Mutating a minibinder against a PHP domain-containing protein

A surface that mixes aromatic rings, basic side chains and exposed backbone poses a chemical problem: a binder must cover the nonpolar parts while supplying partners for the polar groups that it takes out of water. This site on a PHP domain-containing protein from a Candidatus Bathyarchaeota archaeon was such a surface.

Target sequence: MPLRIDLHVHTVHSVDSFITAKELAFFMKKRGLDGVAITDHDTVSGFREFRKKLDMLLIPGVEVSTGQGHVLGIGVERMVEAGLSFAETIDLIHDAGGLAIVAHPTAFFKGIPEERLDEGFDGMEVVNASAVPFHYSVRKNRMLAVKLDLPQTGGSDAHYGPEVGMGYSLVDADGEVDEVIGAIRRGAVKPFGRGIPWSTRVKRGFYNFKRLVGKL

Starting binder sequence: QRELLVIALVDIVNVLISLVAGDDGVEVSADSDDDDAAAAASGSGEERKIRMRIMMELMKIKRALQQ

In silico complex, binder last:
Amino acid sequence: MPLRIDLHVHTVHSVDSFITAKELAFFMKKRGLDGVAITDHDTVSGFREFRKKLDMLLIPGVEVSTGQGHVLGIGVERMVEAGLSFAETIDLIHDAGGLAIVAHPTAFFKGIPEERLDEGFDGMEVVNASAVPFHYSVRKNRMLAVKLDLPQTGGSDAHYGPEVGMGYSLVDADGEVDEVIGAIRRGAVKPFGRGIPWSTRVKRGFYNFKRLVGKL
Amino acid sequence: QRELLVIALVDIVNVLISLVAGDDGVEVSADSDDDDAAAAASGSGEERKIRMRIMMELMKIKRALQQ
Repeated sequence: MPLRIDLHVHTVHSVDSFITAKELAFFMKKRGLDGVAITDHDTVSGFREFRKKLDMLLIPGVEVSTGQGHVLGIGVERMVEAGLSFAETIDLIHDAGGLAIVAHPTAFFKGIPEERLDEGFDGMEVVNASAVPFHYSVRKNRMLAVKLDLPQTGGSDAHYGPEVGMGYSLVDADGEVDEVIGAIRRGAVKPFGRGIPWSTRVKRGFYNFKRLVGKL
Repeated sequence: QRELLVIALVDIVNVLISLVAGDDGVEVSADSDDDDAAAAASGSGEERKIRMRIMMELMKIKRALQQ
């Protein structure tokens, strides 16, 4: 049976996320996830904390900000310098023993040019449940991933507990981190998911509003 | 404070884009192209033009907020 893994999750270690360890565990069970990758913005501190609190399959990771877009480092347990080029970022992720997955590369009006994606990525995030418009994003990124012959991944880009697992990957691997990494590298991965419902986005917006006015 | 305001405003814009797109809740599989066809069949031609126009303006606002 393939593993059901959400490869793109933010925790309270990201400024824009509300997800605690308790919430992550709850929604992983609710969604039937076998695992998640913890991919906080430019830090591995979320993984380092959450592995001490949860007895679940957690894949170390980071979402790295680059000068050319975002890159998911999957299987990365150490810091990766932000603000570099794609090529430099890929090299650093590979030196850390991880996979470099270009995160949701197509924007509605302007995407990352194809020539900038021919840089040695190990995969492309085709399904991002948070992307809007959702189906347009999936269609464009799938076409691009096929053209570039890249493995296709799926994740939620969750910042609010109920979003966890709305995007995910089916990975043909045993429930060990190294086996999951190996399966993704060889393309034994398929993306799935649905767009985060607008009602869930409203609820998340309520929490963002509360945080904003609490600063006043 | 400005960062938190931008996050909150982008959330509002994303809610509006999601509503206008009307493509939430339908599961996409790795091998299916029929999801695009189902989404494209929604509404009349005139409604689709209006929806696209609103979508384009919302995406412009979103991009400006994130600059």

The 67-residue binder had three helices, with a long loop between the first and second that lay along the target. All structures were computed, and effects on binding were estimated from the modelled interfaces rather than measured.

Consider first A37M/R63H, which improved predicted binding over the starting design. In the binder's second helix, A37 had made no steady contact, whereas methionine reached target H135, V138 and R139. In the third helix, H63 settled against target K110, which arginine had only grazed. Better nonpolar coverage and less repulsion between positive charges could each have helped, despite the loss of a salt bridge from binder D31 to target K190. This mutant became the running best.

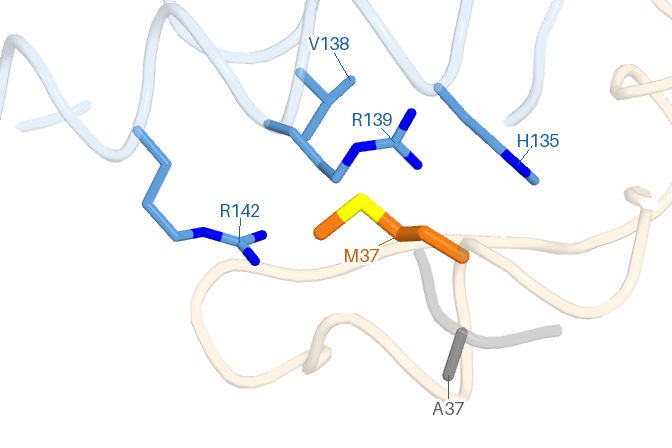
A37M beside target H135, V138, R139 and R142, with the old side chain gray, the new one orange and target residues blue. Dashes in these pictures mark polar contacts in a single prediction; the text follows the consensus of the predictions, so the two can differ.

Judged against the running best, M56W conferred essentially no change in predicted binding. Both side chains at this third-helix position lay against target F108 and F109, so the larger ring apparently added little to what methionine supplied. M56 was retained.

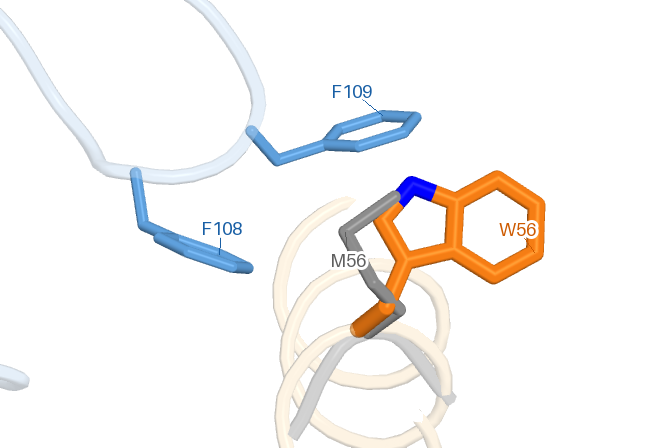
M56W with target F108 and F109.

What S29Y/Q67Y did to modelled binding was reduce it. Tyrosine at loop position 29 still touched target F192, but the backbone hydrogen bond to target R142 disappeared, and other loop contacts shifted. The binder's terminal residue 67 made no steady contact in either form. The bulky ring may have displaced the loop, and neither mutation was kept.

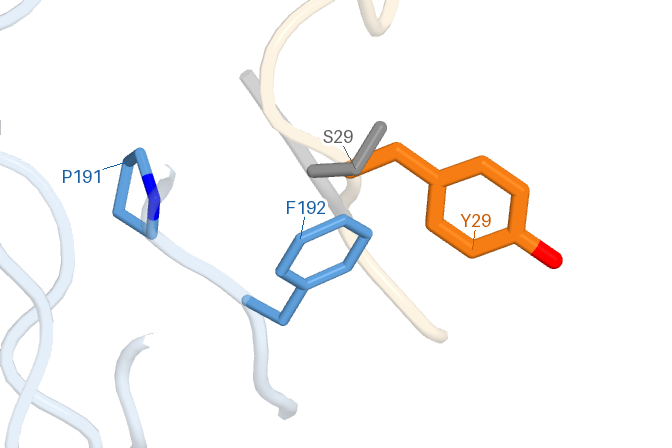
S29Y with target P191 and F192.

With I17L/A21I/E27K/A40I introduced, predicted affinity fell. In the binder's first helix, position 17 lost contact with target P133 while position 21 pressed closer to it; position 40 in the second helix remained peripheral. In the loop, E27K removed a hydrogen bond to target Y168 and put a positive charge near target R194. That reversal was a plausible cause, though it was not isolated. The mutant was discarded.

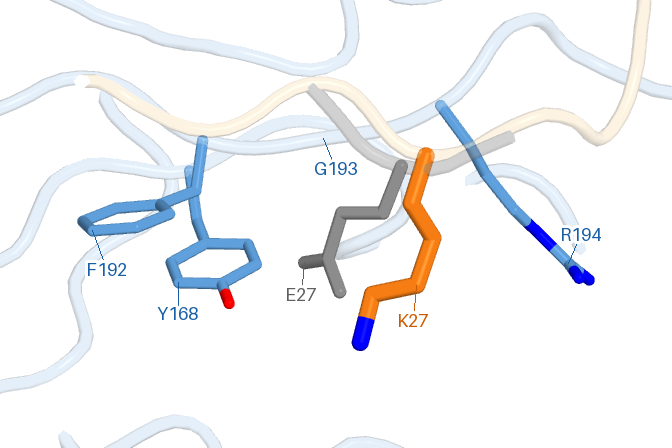
E27K with target Y168, F192, G193 and R194.

The loop mutation A30P improved predicted affinity. Alanine had touched target K190 and P191 and made a backbone hydrogen bond with the latter. Proline, which lacks an amide hydrogen, gave up that bond but extended the contact to target F192. This packing, perhaps with a stiffer loop, seemed to outweigh the loss. P30 was carried forward.

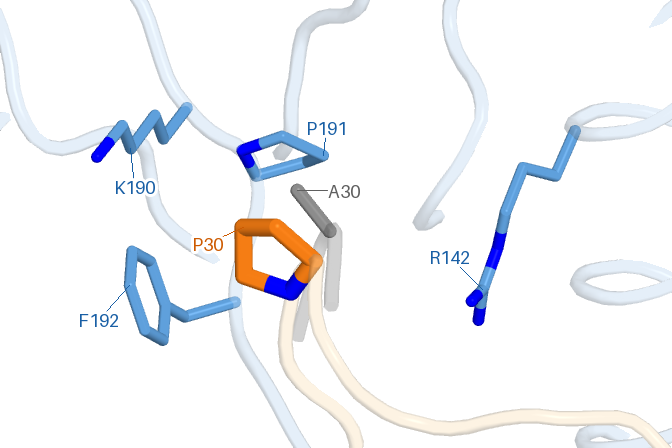
A30P with target R142, K190, P191 and F192.

Mutant A21K/D31N, assessed against the target, showed a large loss in predicted affinity. Lysine in the first helix leaned on target P133, which alanine had only brushed, while loop position 31 had no steady partner before or after. Nearby, binder D23 lost its packing and hydrogen bond with target F134. A long, charged side chain may have crowded this nonpolar spot and disturbed the adjoining loop. Both mutations were dropped.

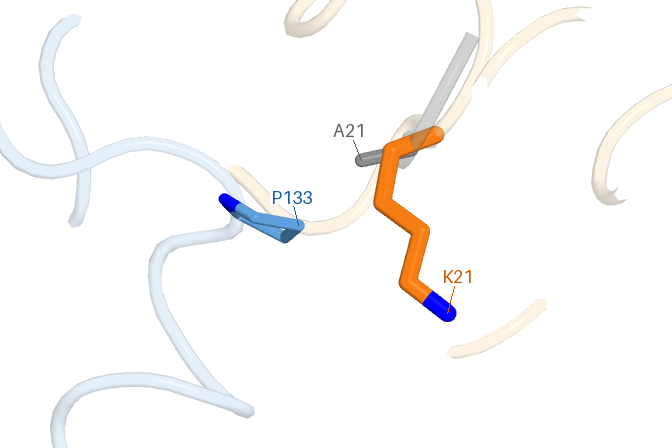
A21K with target P133.

Consider next D23N, which worsened predicted binding. The loop aspartate had hydrogen-bonded to the backbone of target F134 and H135. Asparagine still bonded to H135 but lost those side-chain bonds to the backbone, along with its contact with F134. Since the residues are similar in size, the likely difference was the carboxylate, whose oxygens can both accept bonds from backbone NH groups. D23 stayed.

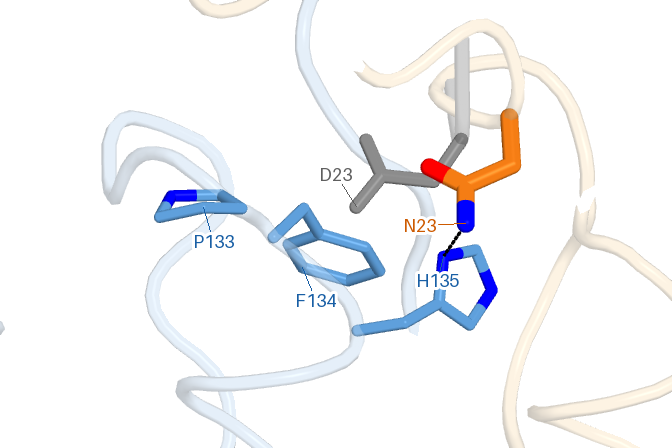
D23N with target P133, F134 and H135.

Compared with the running best, S32T/D33T conferred improved binding in the model. Loop position 32 kept its backbone hydrogen bond to target R142, and position 33, previously without a steady contact, now grazed that arginine. Binder V26 lost a backbone hydrogen bond to target H135. These contacts did not explain the gain, although branched threonines might restrain the loop. Both joined the running best.

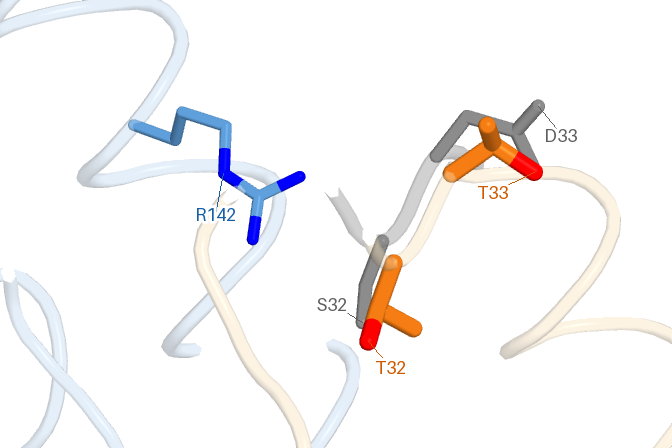
S32T/D33T with target R142.

The effect of P30G/H63F on predicted binding was to reduce it. Glycine restored the backbone hydrogen bond with target P191, and binder D31 regained its salt bridge, but proline's packing against target K190, P191 and F192 vanished. F63 met target K110 much as histidine had. As with A30P, packing and rigidity appeared to matter more here than those polar bonds, although H63F could have contributed. The pair was set aside.

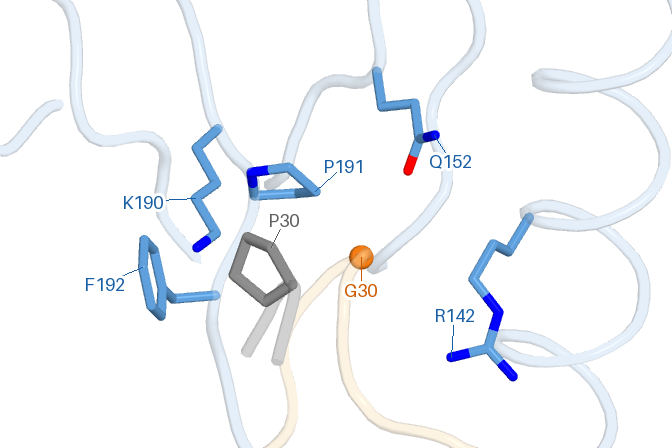
P30G with target R142, K190, P191 and F192.

With N14L/K60R introduced, computed affinity fell sharply. Position 14 in the first helix still touched target V132, and position 60 in the third still touched target F109. Contacts shifted near the binder's amino terminus, where L4 and I7 moved onto target L212 and L5 left it. This suggested a repositioned first helix but did not account for so large a loss. Neither mutation was retained.

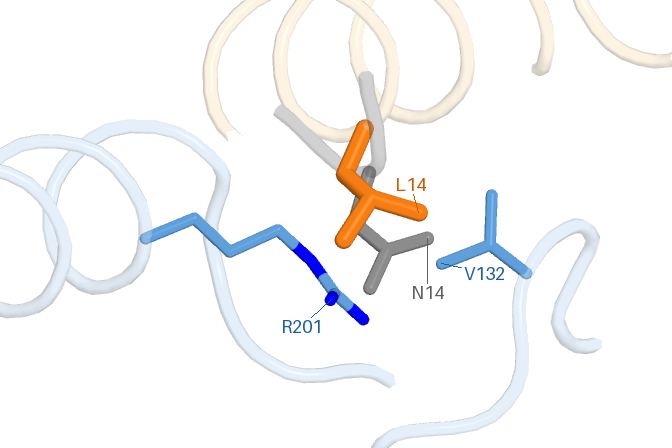
N14L with target V132 and R201.

The pair S18L/D24A greatly weakened predicted affinity. Leucine in the first helix kept serine's contacts with target W198 and R201 and added V132. In the loop, alanine lost aspartate's hydrogen bond to the backbone of target W198 and most of its contact with G195 and P197. Binder D23 also let go of target F134. Loss of loop anchoring was a likely cause, though crowding by leucine remained possible. The running best stood.

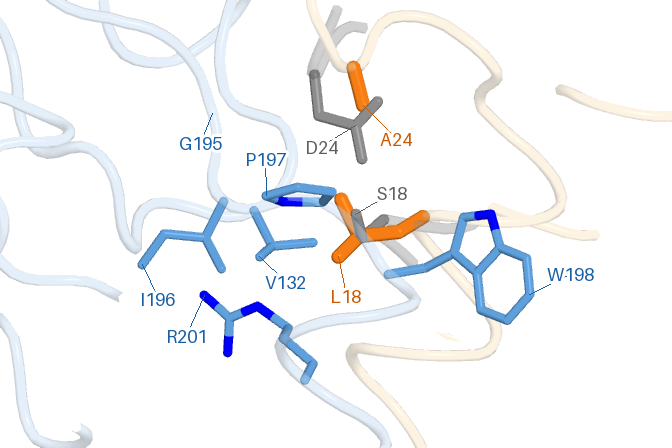
S18L/D24A with target V132, G195, P197, W198 and R201.

Mutant M59L showed no appreciable change in predicted affinity. Leucine in the third helix preserved methionine's contacts with target F108 and F109 and also reached P133. The two similarly sized hydrophobic residues seemed interchangeable here, and the mutation was not adopted.

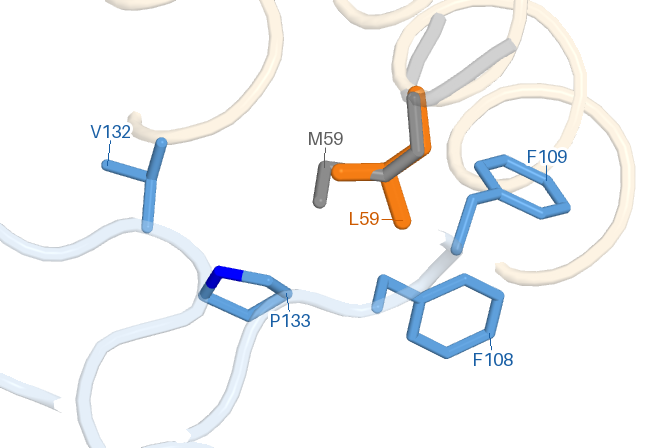
M59L with target F108, F109, V132 and P133.

Consider E3N/D23T, which worsened modelled binding. Position 3 in the first helix lost only a faint contact with target V15. Threonine at 23 rested against target H135 without aspartate's hydrogen bonds to the F134 and H135 backbone. Together with D23N, this pointed to a need for the carboxylate. The mutant was dropped.

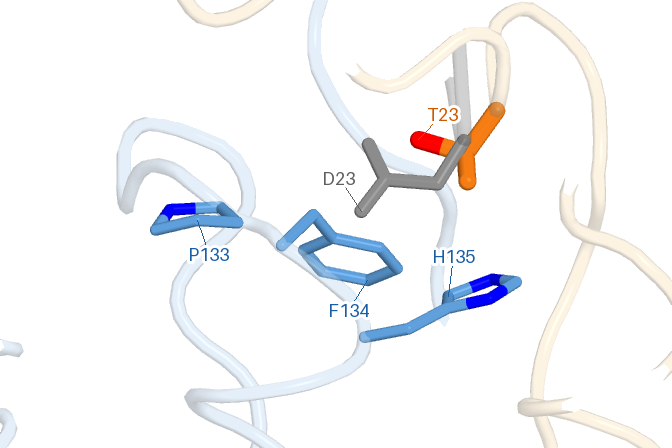
D23T with target P133, F134 and H135.

Judged against the running best, Q1S/A8V/M52F/M59A conferred improved predicted binding. Binder position 1 remained marginal. In the first helix, valine fitted against target N208, F209 and L212, a patch that alanine had only skimmed. In the third, F52 engaged target F108 where methionine had lacked a steady contact, while A59 kept F108 but lost F109. New hydrophobic packing at 8 and 52 probably helped, although no mutation was tested alone. All four were carried forward.

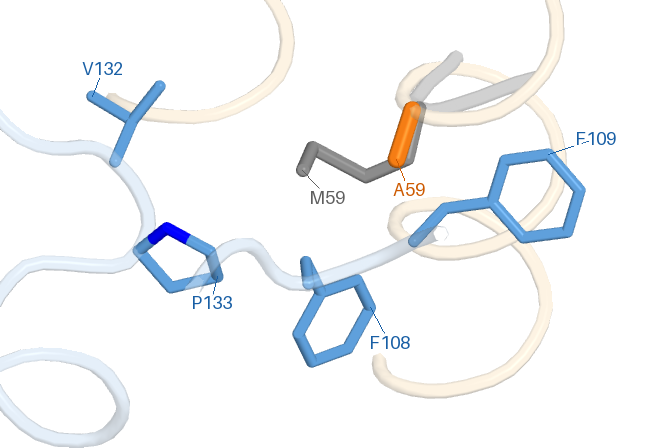
M59A with target F108, F109, V132 and P133.

What E27Y/M37F did to predicted binding was essentially nothing. Tyrosine in the loop preserved the hydrogen bond to target Y168 and exchanged a salt bridge with R194 for packing against F192 and R194. F37 covered target H135, V138 and R139, as methionine had. The exchanges may have balanced out, and the running best was unchanged.

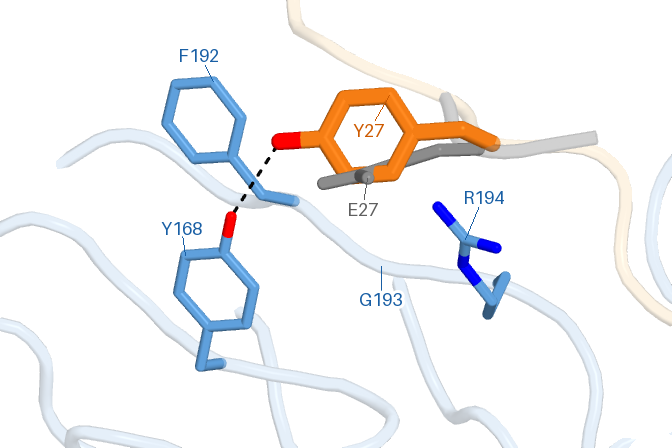
E27Y with target Y168, F192, G193 and R194.

The best design overall carried Q1S/A8V/A30P/S32T/D33T/A37M/M52F/M59A/R63H. It was predicted to bind far better than the starting design, and its interface was modelled with confidence.

Final binder sequence: SRELLVIVLVDIVNVLISLVAGDDGVEVSPDTTDDDMAAAASGSGEERKIRFRIMMELAKIKHALQQ

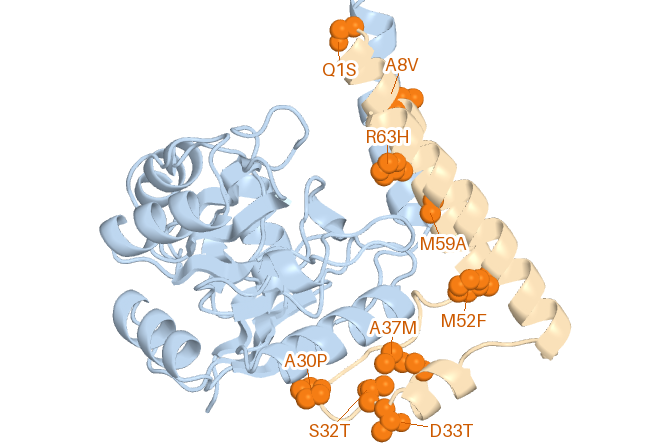
The final complex, with the target pale blue, the binder pale orange and side chains that differ from the start as orange spheres.

The predictions favored a binder whose loop was anchored to the target's backbone, with aspartate at 23 and probably at 24. They also favored proline at 30 against target K190, P191 and F192, and threonines at 32 and 33 as a pair. Binder position 27 accommodated glutamate or tyrosine, both able to bond to target Y168. On the helices, the favored combinations placed nonpolar side chains against the target: valine at 8 near F209 and L212, methionine at 37 near V138, and phenylalanine at 52 on F108, along with histidine at 63 beside K110.

Extra aromatic bulk at binder positions 37 and 56 brought no evident predicted benefit. The predictions argued against replacing D23 and, with less certainty because the mutations came in groups, against lysine at 21 or 27, tyrosine at 29, glycine at 30, and the pairs N14L/K60R and S18L/D24A.